# Minibinder variants against bacterial phosphoribosylglycinamide formyltransferase

Target, phosphoribosylglycinamide formyltransferase: MSESKKISVGILGSTRGSALRPIVDAWQQGELGVDLSVVISNRKSAGILEYAREQGIPAIRVSAKDRDREEFDREVSNQLRQHGVQIVLMIGYMRIVSPPFVEEWRGRLLNIHPSLLPRHGGLMDLDVHRSVLEAGDAESGCTLHLAEEEVDAGRIVLQKTCPVVPGETPESLKAKVQELEAESFLELLRNPREFLDIAE

Starting binder: MEPDTNIELPFEDEESGDDPGVIYVDIGDDGADIYLEVDDYDELDDEVEKFLKSKGIERIKDLTEEDVEEYEEELKEIARRVRRR

Modelled complex:
Amino acid sequence: MSESKKISVGILGSTRGSALRPIVDAWQQGELGVDLSVVISNRKSAGILEYAREQGIPAIRVSAKDRDREEFDREVSNQLRQHGVQIVLMIGYMRIVSPPFVEEWRGRLLNIHPSLLPRHGGLMDLDVHRSVLEAGDAESGCTLHLAEEEVDAGRIVLQKTCPVVPGETPESLKAKVQELEAESFLELLRNPREFLDIAE
Amino acid sequence: MEPDTNIELPFEDEESGDDPGVIYVDIGDDGADIYLEVDDYDELDDEVEKFLKSKGIERIKDLTEEDVEEYEEELKEIARRVRRR
Repeated sequence: MSESKKISVGILGSTRGSALRPIVDAWQQGELGVDLSVVISNRKSAGILEYAREQGIPAIRVSAKDRDREEFDREVSNQLRQHGVQIVLMIGYMRIVSPPFVEEWRGRLLNIHPSLLPRHGGLMDLDVHRSVLEAGDAESGCTLHLAEEEVDAGRIVLQKTCPVVPGETPESLKAKVQELEAESFLELLRNPREFLDIAE
Repeated sequence: MEPDTNIELPFEDEESGDDPGVIYVDIGDDGADIYLEVDDYDELDDEVEKFLKSKGIERIKDLTEEDVEEYEEELKEIARRVRRR
């Protein structure tokens, strides 16, 4: 009884979500201040769902068939609520969330972008890293931020930086930034109330 | 940790008049992902897996860099069909 109830985290993803692996490792070692309560995908074959099942985490596929974006997001919210989720992390989530979803999860819906926002927003994947290199930036990094209706525009929760070195390619920069993304998620999840106003 | 292999397959679809697209394939130690900007990923996955199984590749996650090079044009044609809906 000496332990407070851990914050419940739900994860949305559409891909393998490789950043989930270090998160699960740290969670299983007792290093995080959260519980991983559910992984939800729009995609029945998403690697992140298969991984969640292997790790004993509830894994749910919500079909987009015959649902508009708001209908789809309502079902995702239903599933998140049924699992007691307090923080939502988007890890490789390929859907744009609807305004009602953003409003329901305001202040506890997080995305990570592979640049030092506000620079190089509105791009994805290698296009972000090409934009950094084309701009001649001396540094790059990632931004963990609250999601809002405007893409890449919410309050910055964490940023981590790395140098851009001579001979850097979009691919080598992507790999460096992905490590920073994993580190950013881990820092948040060790002490989530340090960064977010989450109800007791 | 080894970096993923990242492959981009740009394609055009003059018949539909759609903007050019890109198939993204990411290959890492935990398997492969394939994606592009579509509404129905299940249709994409179904079509890609059907094709791959015809070539002895059981699942998308089993794709290798050599497979992508070998079947680049077929993957692009699947992407065109799925985007056309």

All structures and binding effects here are computed by a model, not measured.

## Charged contacts around the interface

The first variant makes the binder swaps E8->R and R59->K in the starting design, the initial reference. E8, on strand 1, pairs with target R130 but lies near target D125 and D127, while loop residue R59 pairs with target E50. Computed binding is about level, and the reference stays. R8 bridges to target D127 but faces target R130, probably trading one repulsion for another, and K59 has no lasting contact.

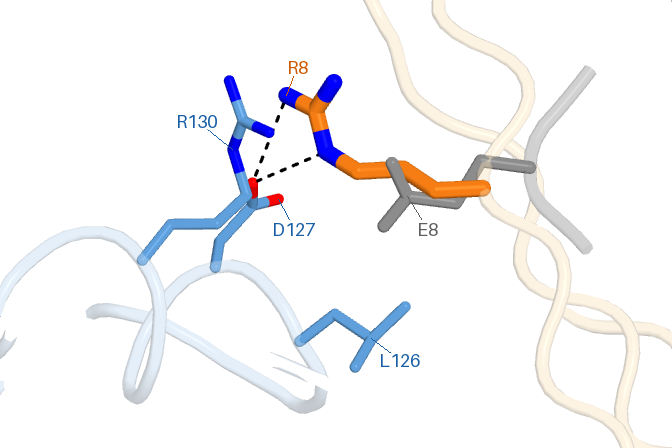
E8->R beside target L126, D127 and R130, with the old side chain gray, the new one orange and target residues blue. In every panel, a dashed line is a polar contact in that particular model; a bond that most other predictions lack is treated as absent in the text.

D4->E and D45->W alter a loop salt bridge to target R16 and a helix 1 residue bonded to target R43 and S45. The variant comes out far behind in the prediction. It cannot be placed reliably, so contacts offer no explanation.

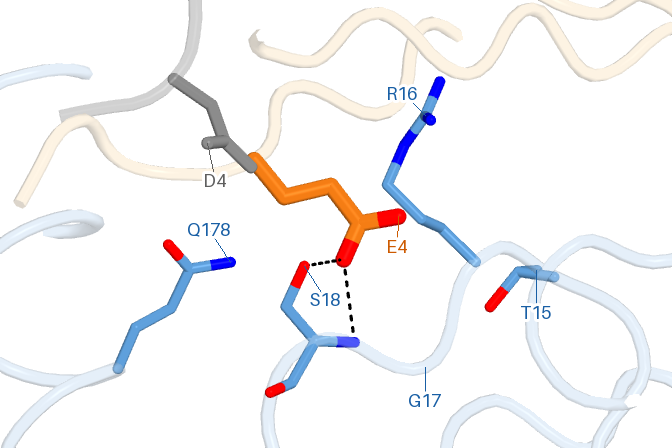
D4->E with target T15, R16, G17, S18 and Q178.

D30->K and D42->Q replace a loop acid paired with target R16 and R21 and a helix 1 acid touching target K44 and R61. Computed binding goes down sharply. The binding geometry is uncertain, though a lysine facing arginines is plausibly repelled.

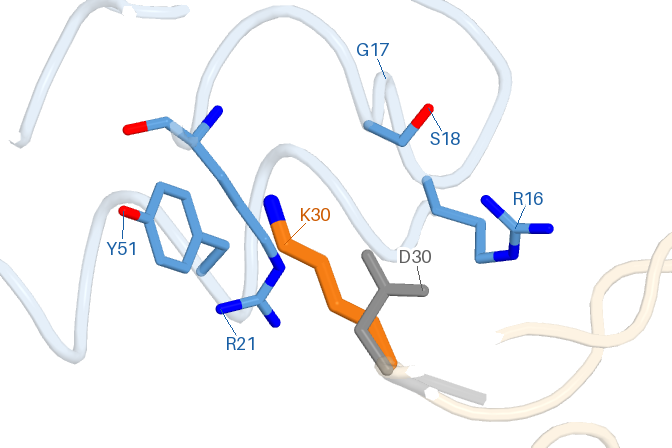
D30->K, overlaid on the earlier pose, with target R16, G17, S18, R21 and Y51.

D26->Y, Y41->L and D45->Q come together. D26 on strand 2 pairs with target K174, Y41 on helix 1 rests against target R43 and M94, and D45 bonds to target R43 and S45. This is a much poorer predicted binder. No dependable pose emerges, and the loss cannot be assigned to one swap.

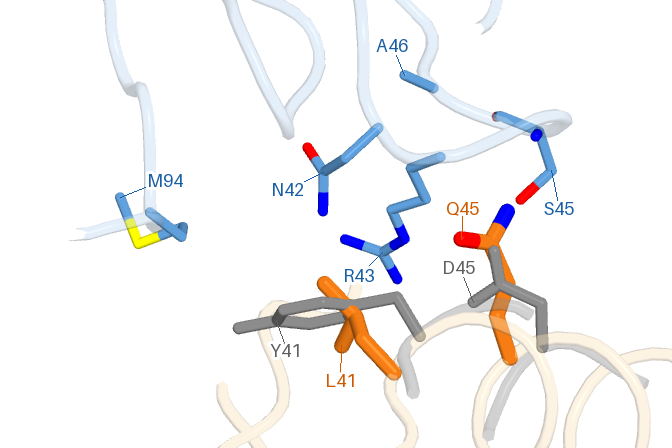
D45->Q and Y41->L, overlaid on the earlier pose, with target N42, R43, S45, A46 and M94.

## The strands, helices and connecting loops

E12->V on strand 1, L44->W on helix 1 and E69->K on helix 2 change residues with no persistent target contact. The variant comes out ahead in the prediction and becomes the reference. Only W44 reaches the target, grazing its R43. Binder D33 moves its salt bridge from target R16 to R43, and binder D42 gains a hydrogen bond to target S63, so the benefit may be indirect.

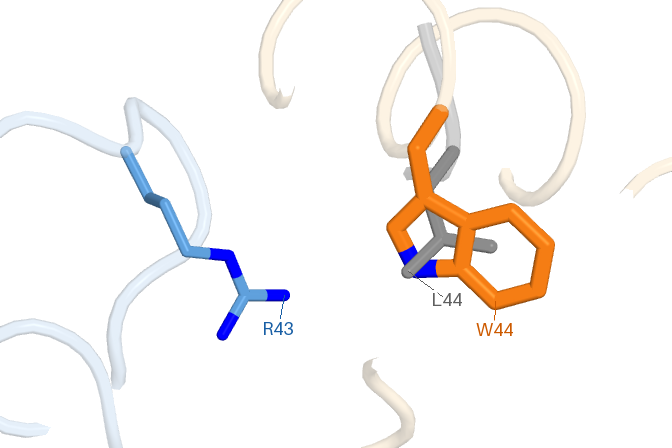
L44->W with target R43.

E8->P, G31->A and R59->A affect, respectively, a salt bridge to target R130, a faint strand 3 contact with target R16 and a salt bridge to target E50. The result is expected to be a much weaker binder. Its placement is unresolved. Proline often disrupts strands, but nothing isolates that effect here.

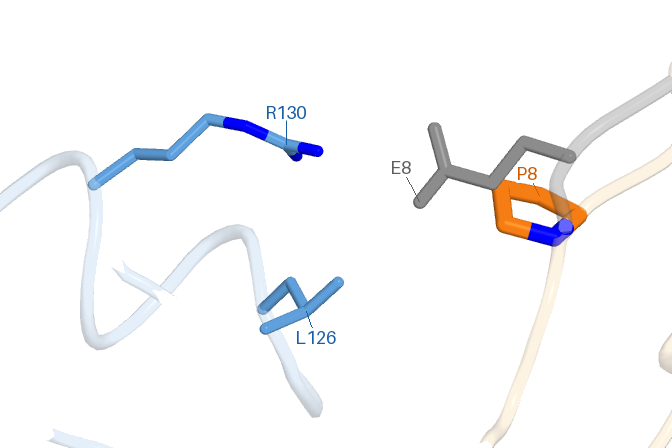
E8->P with target L126 and R130.

D26->E lengthens an acid that now pairs with target R16. Computed binding goes up, and the swap is carried forward. E26 bridges to both target R16 and K174, and binder Y41 regains contact with target M94. The added reach seems to outweigh a closer approach to target D125.

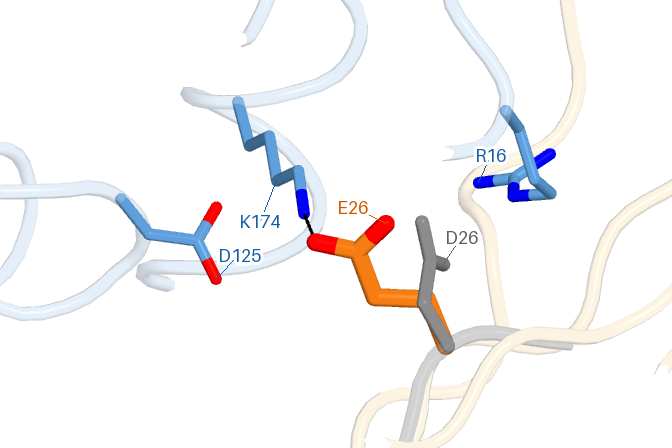
D26->E with target R16, D125 and K174.

The next variant combines D30->L, I34->L and E49->D. D30 bonds to target R16, S18 and R21, I34 on strand 3 brushes target R43, and E49 on helix 1 hydrogen-bonds to target S45. The prediction puts it far behind. L30 merely rests against target S18 and D49 loses contact, although the L34 backbone bonds to target R43. The missing salt bridges are a likely cost.

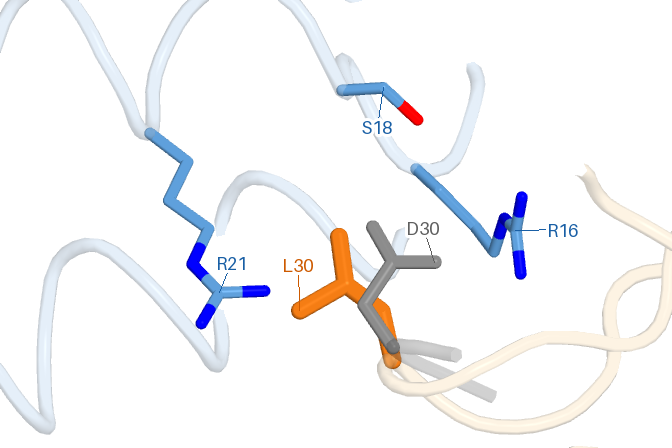
D30->L with target R16, S18 and R21.

D4->W alone replaces the loop aspartate paired with target R16. Computed binding falls steeply. W4 lies against that arginine, and binder R59 loses its bridge to target E50. An aromatic surface apparently cannot stand in for the charge.

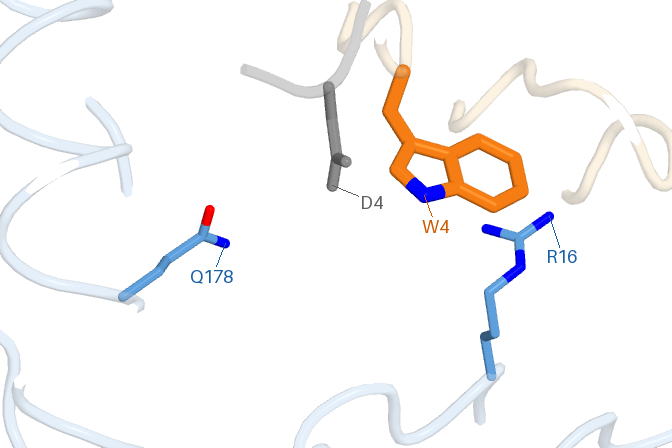
D4->W with target R16 and Q178.

P3->R, E8->Q and K61->H change a loop proline without stable contacts, the partner of target R130, and a loop lysine paired with target E50. The variant is a poorer predicted binder. R3 finds no partner, while Q8 and H61 only skim the target, suggesting that the lost salt bridges go uncompensated.

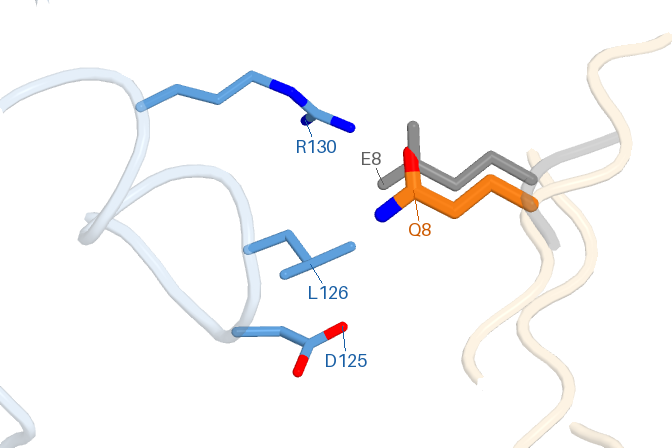
E8->Q with target D125, L126 and R130.

R83->K exchanges a helix 2 residue that does not engage the target. Computed binding is essentially unchanged, and the reference keeps R83. K83 likewise makes no regular contact.

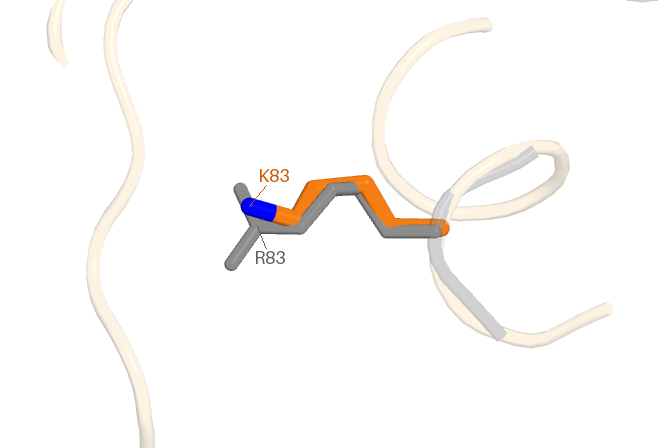
R83->K, with no target residue near enough to draw.

T5->I, N6->D and E8->Y all fall on strand 1. T5 has no stable partner, N6 hydrogen-bonds to target K174, and E8 pairs with target R130 near target D127. The variant is expected to be a stronger binder, and all three swaps are kept. In a shifted pose, D6 bridges to target K174, both D6 and Y8 lie against target D125, and I5 stays free. Binder E26 trades its salt bridges for hydrogen bonds to target T15 and the R16 backbone. The new ion pair and tyrosine packing may both help, despite D6 sitting near a like charge.

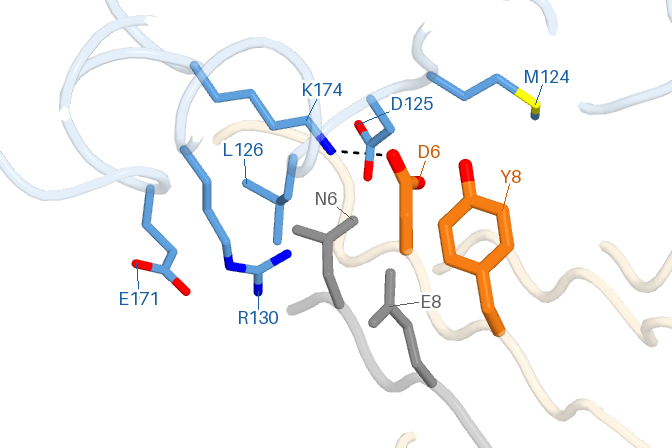
N6->D and E8->Y with target M124, D125, L126, R130, E171 and K174.

## The central sheet and its surroundings

D29->Y and D33->Q replace a loop acid that grazes target R16 and a strand 3 acid that touches target T15, pairs with target R43 and bonds to the target G47 backbone. Computed binding drops markedly. The pose moves, Y29 engages target R21, and Q33 keeps only the backbone bond. Losing the charge at 33 may contribute.

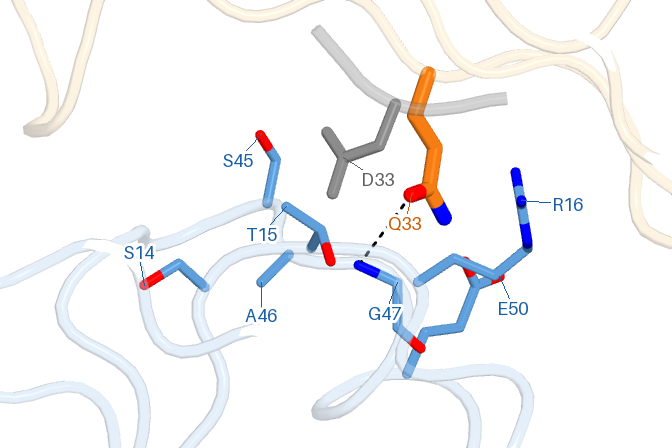
D33->Q with target S14, T15, R16, S45, A46, G47 and E50.

R83->K recurs on the current reference, where R83 still lacks a target partner. This time it comes out far behind in the prediction. K83 also has no partner, while packing is lost between binder D6 and target D125 and between binder E26 and target T15. These small, distant changes do not readily explain the drop.

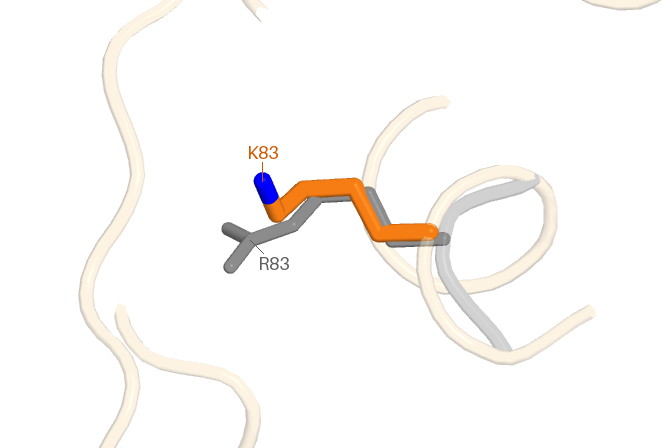
R83->K, with the old binder overlaid on the new pose and no target residue near enough to draw.

E26->D and Y41->Q change the acid bonded to target T15 and R16 and a tyrosine contacting target N42, R43, A64 and R95. This better predicted binder becomes the reference. D26 keeps the hydrogen bonds and adds a salt bridge to target R16, Q41 touches only target R43, and binder D4 gains bonds to target S18 and Q178. The shorter acid may suit the shifted pose, though neither swap is isolated.

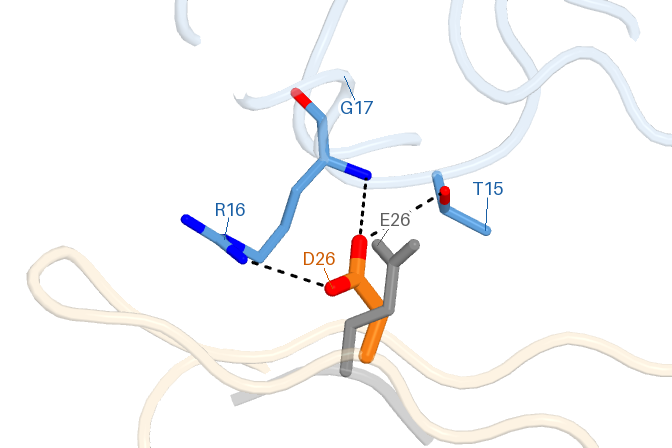
E26->D with target T15, R16 and G17.

D6->L and E37->R remove the acid paired with target K174 and a loop acid paired with target R95. A much weaker binder is expected. L6 still rests on target D125 and R37 bonds to the target M94 backbone, but both salt bridges disappear, which probably accounts for the decline.

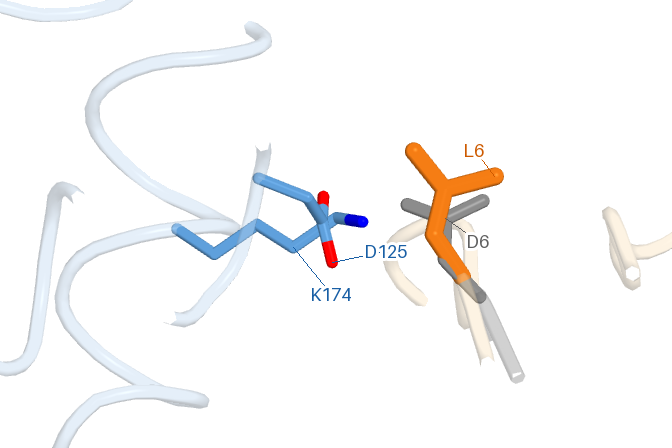
D6->L with target D125 and K174.

D6->N, E37->L and Q41->Y alter the same acids and the glutamine lying against target R43. Computed binding goes far down. N6 hydrogen-bonds to target K174, L37 meets target M94, Y41 has no lasting contact, and binder D40 loses its bridge to target K65. Neutral contacts again appear to be poor substitutes for these ion pairs.

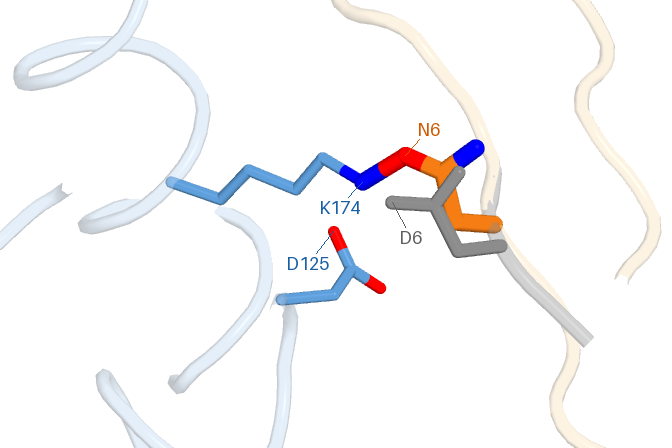
D6->N with target D125 and K174.

D26->Y, now on its own, replaces the aspartate bonded to target T15 and R16. The variant is a far poorer predicted binder. Y26 only leans on target R16, and binder D4 loses its bonds to target R16 and S18. The bulky ring probably both forfeits the acid's bonds and disturbs nearby ones.

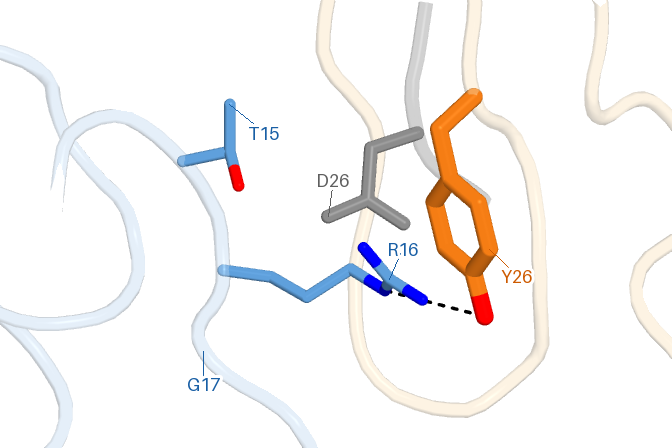
D26->Y with target T15, R16 and G17.

## The whole interface

The best design carries T5->I, N6->D, E8->Y, E12->V, Y41->Q, L44->W and E69->K, with position 26 back at aspartate. It comes out far ahead of the start in the prediction, with a confidently modelled interface.

Final binder: MEPDIDIYLPFVDEESGDDPGVIYVDIGDDGADIYLEVDDQDEWDDEVEKFLKSKGIERIKDLTEEDVKEYEEELKEIARRVRRR

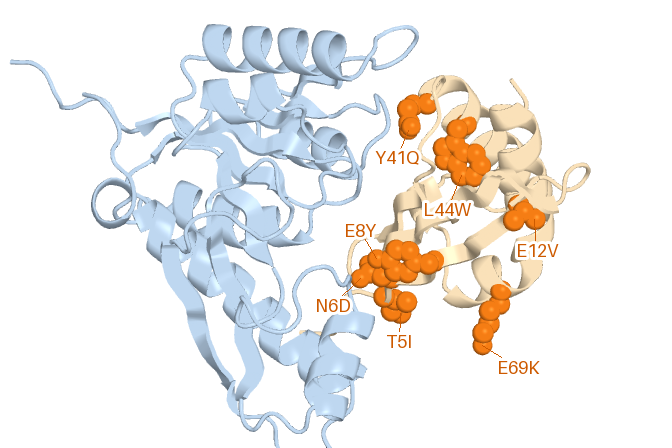
The final complex, with the target pale blue, the binder pale orange and side chains that differ from the start as orange spheres.

The predictions favor an acidic binder face matched to the target's basic residues. Binder D4, D26 and D30 surround target R16, with D30 also reaching target R21. Binder D33 and D45 pair with target R43, while binder D6, E37, D40 and D42 meet target K174, R95, K65 and R61, respectively. Binder K61 supplies the opposite charge for target E50.

Tyrosines provide packing in the model: binder Y8 against target M124 and D125, and binder Y24 and Y35 against target T15 and M94. Binder G31 and I34 add backbone hydrogen bonds to target R16 and R43.

Single swaps give the clearest guidance, favoring aspartate at binder position 4 and an acid at 26, whose best length seems to depend on the pose, over bulky aromatics. With less certainty, because the swaps come in groups, the predictions also disfavor proline at 8 and removal of the acids at 6, 30, 33, 37, 42 and 45.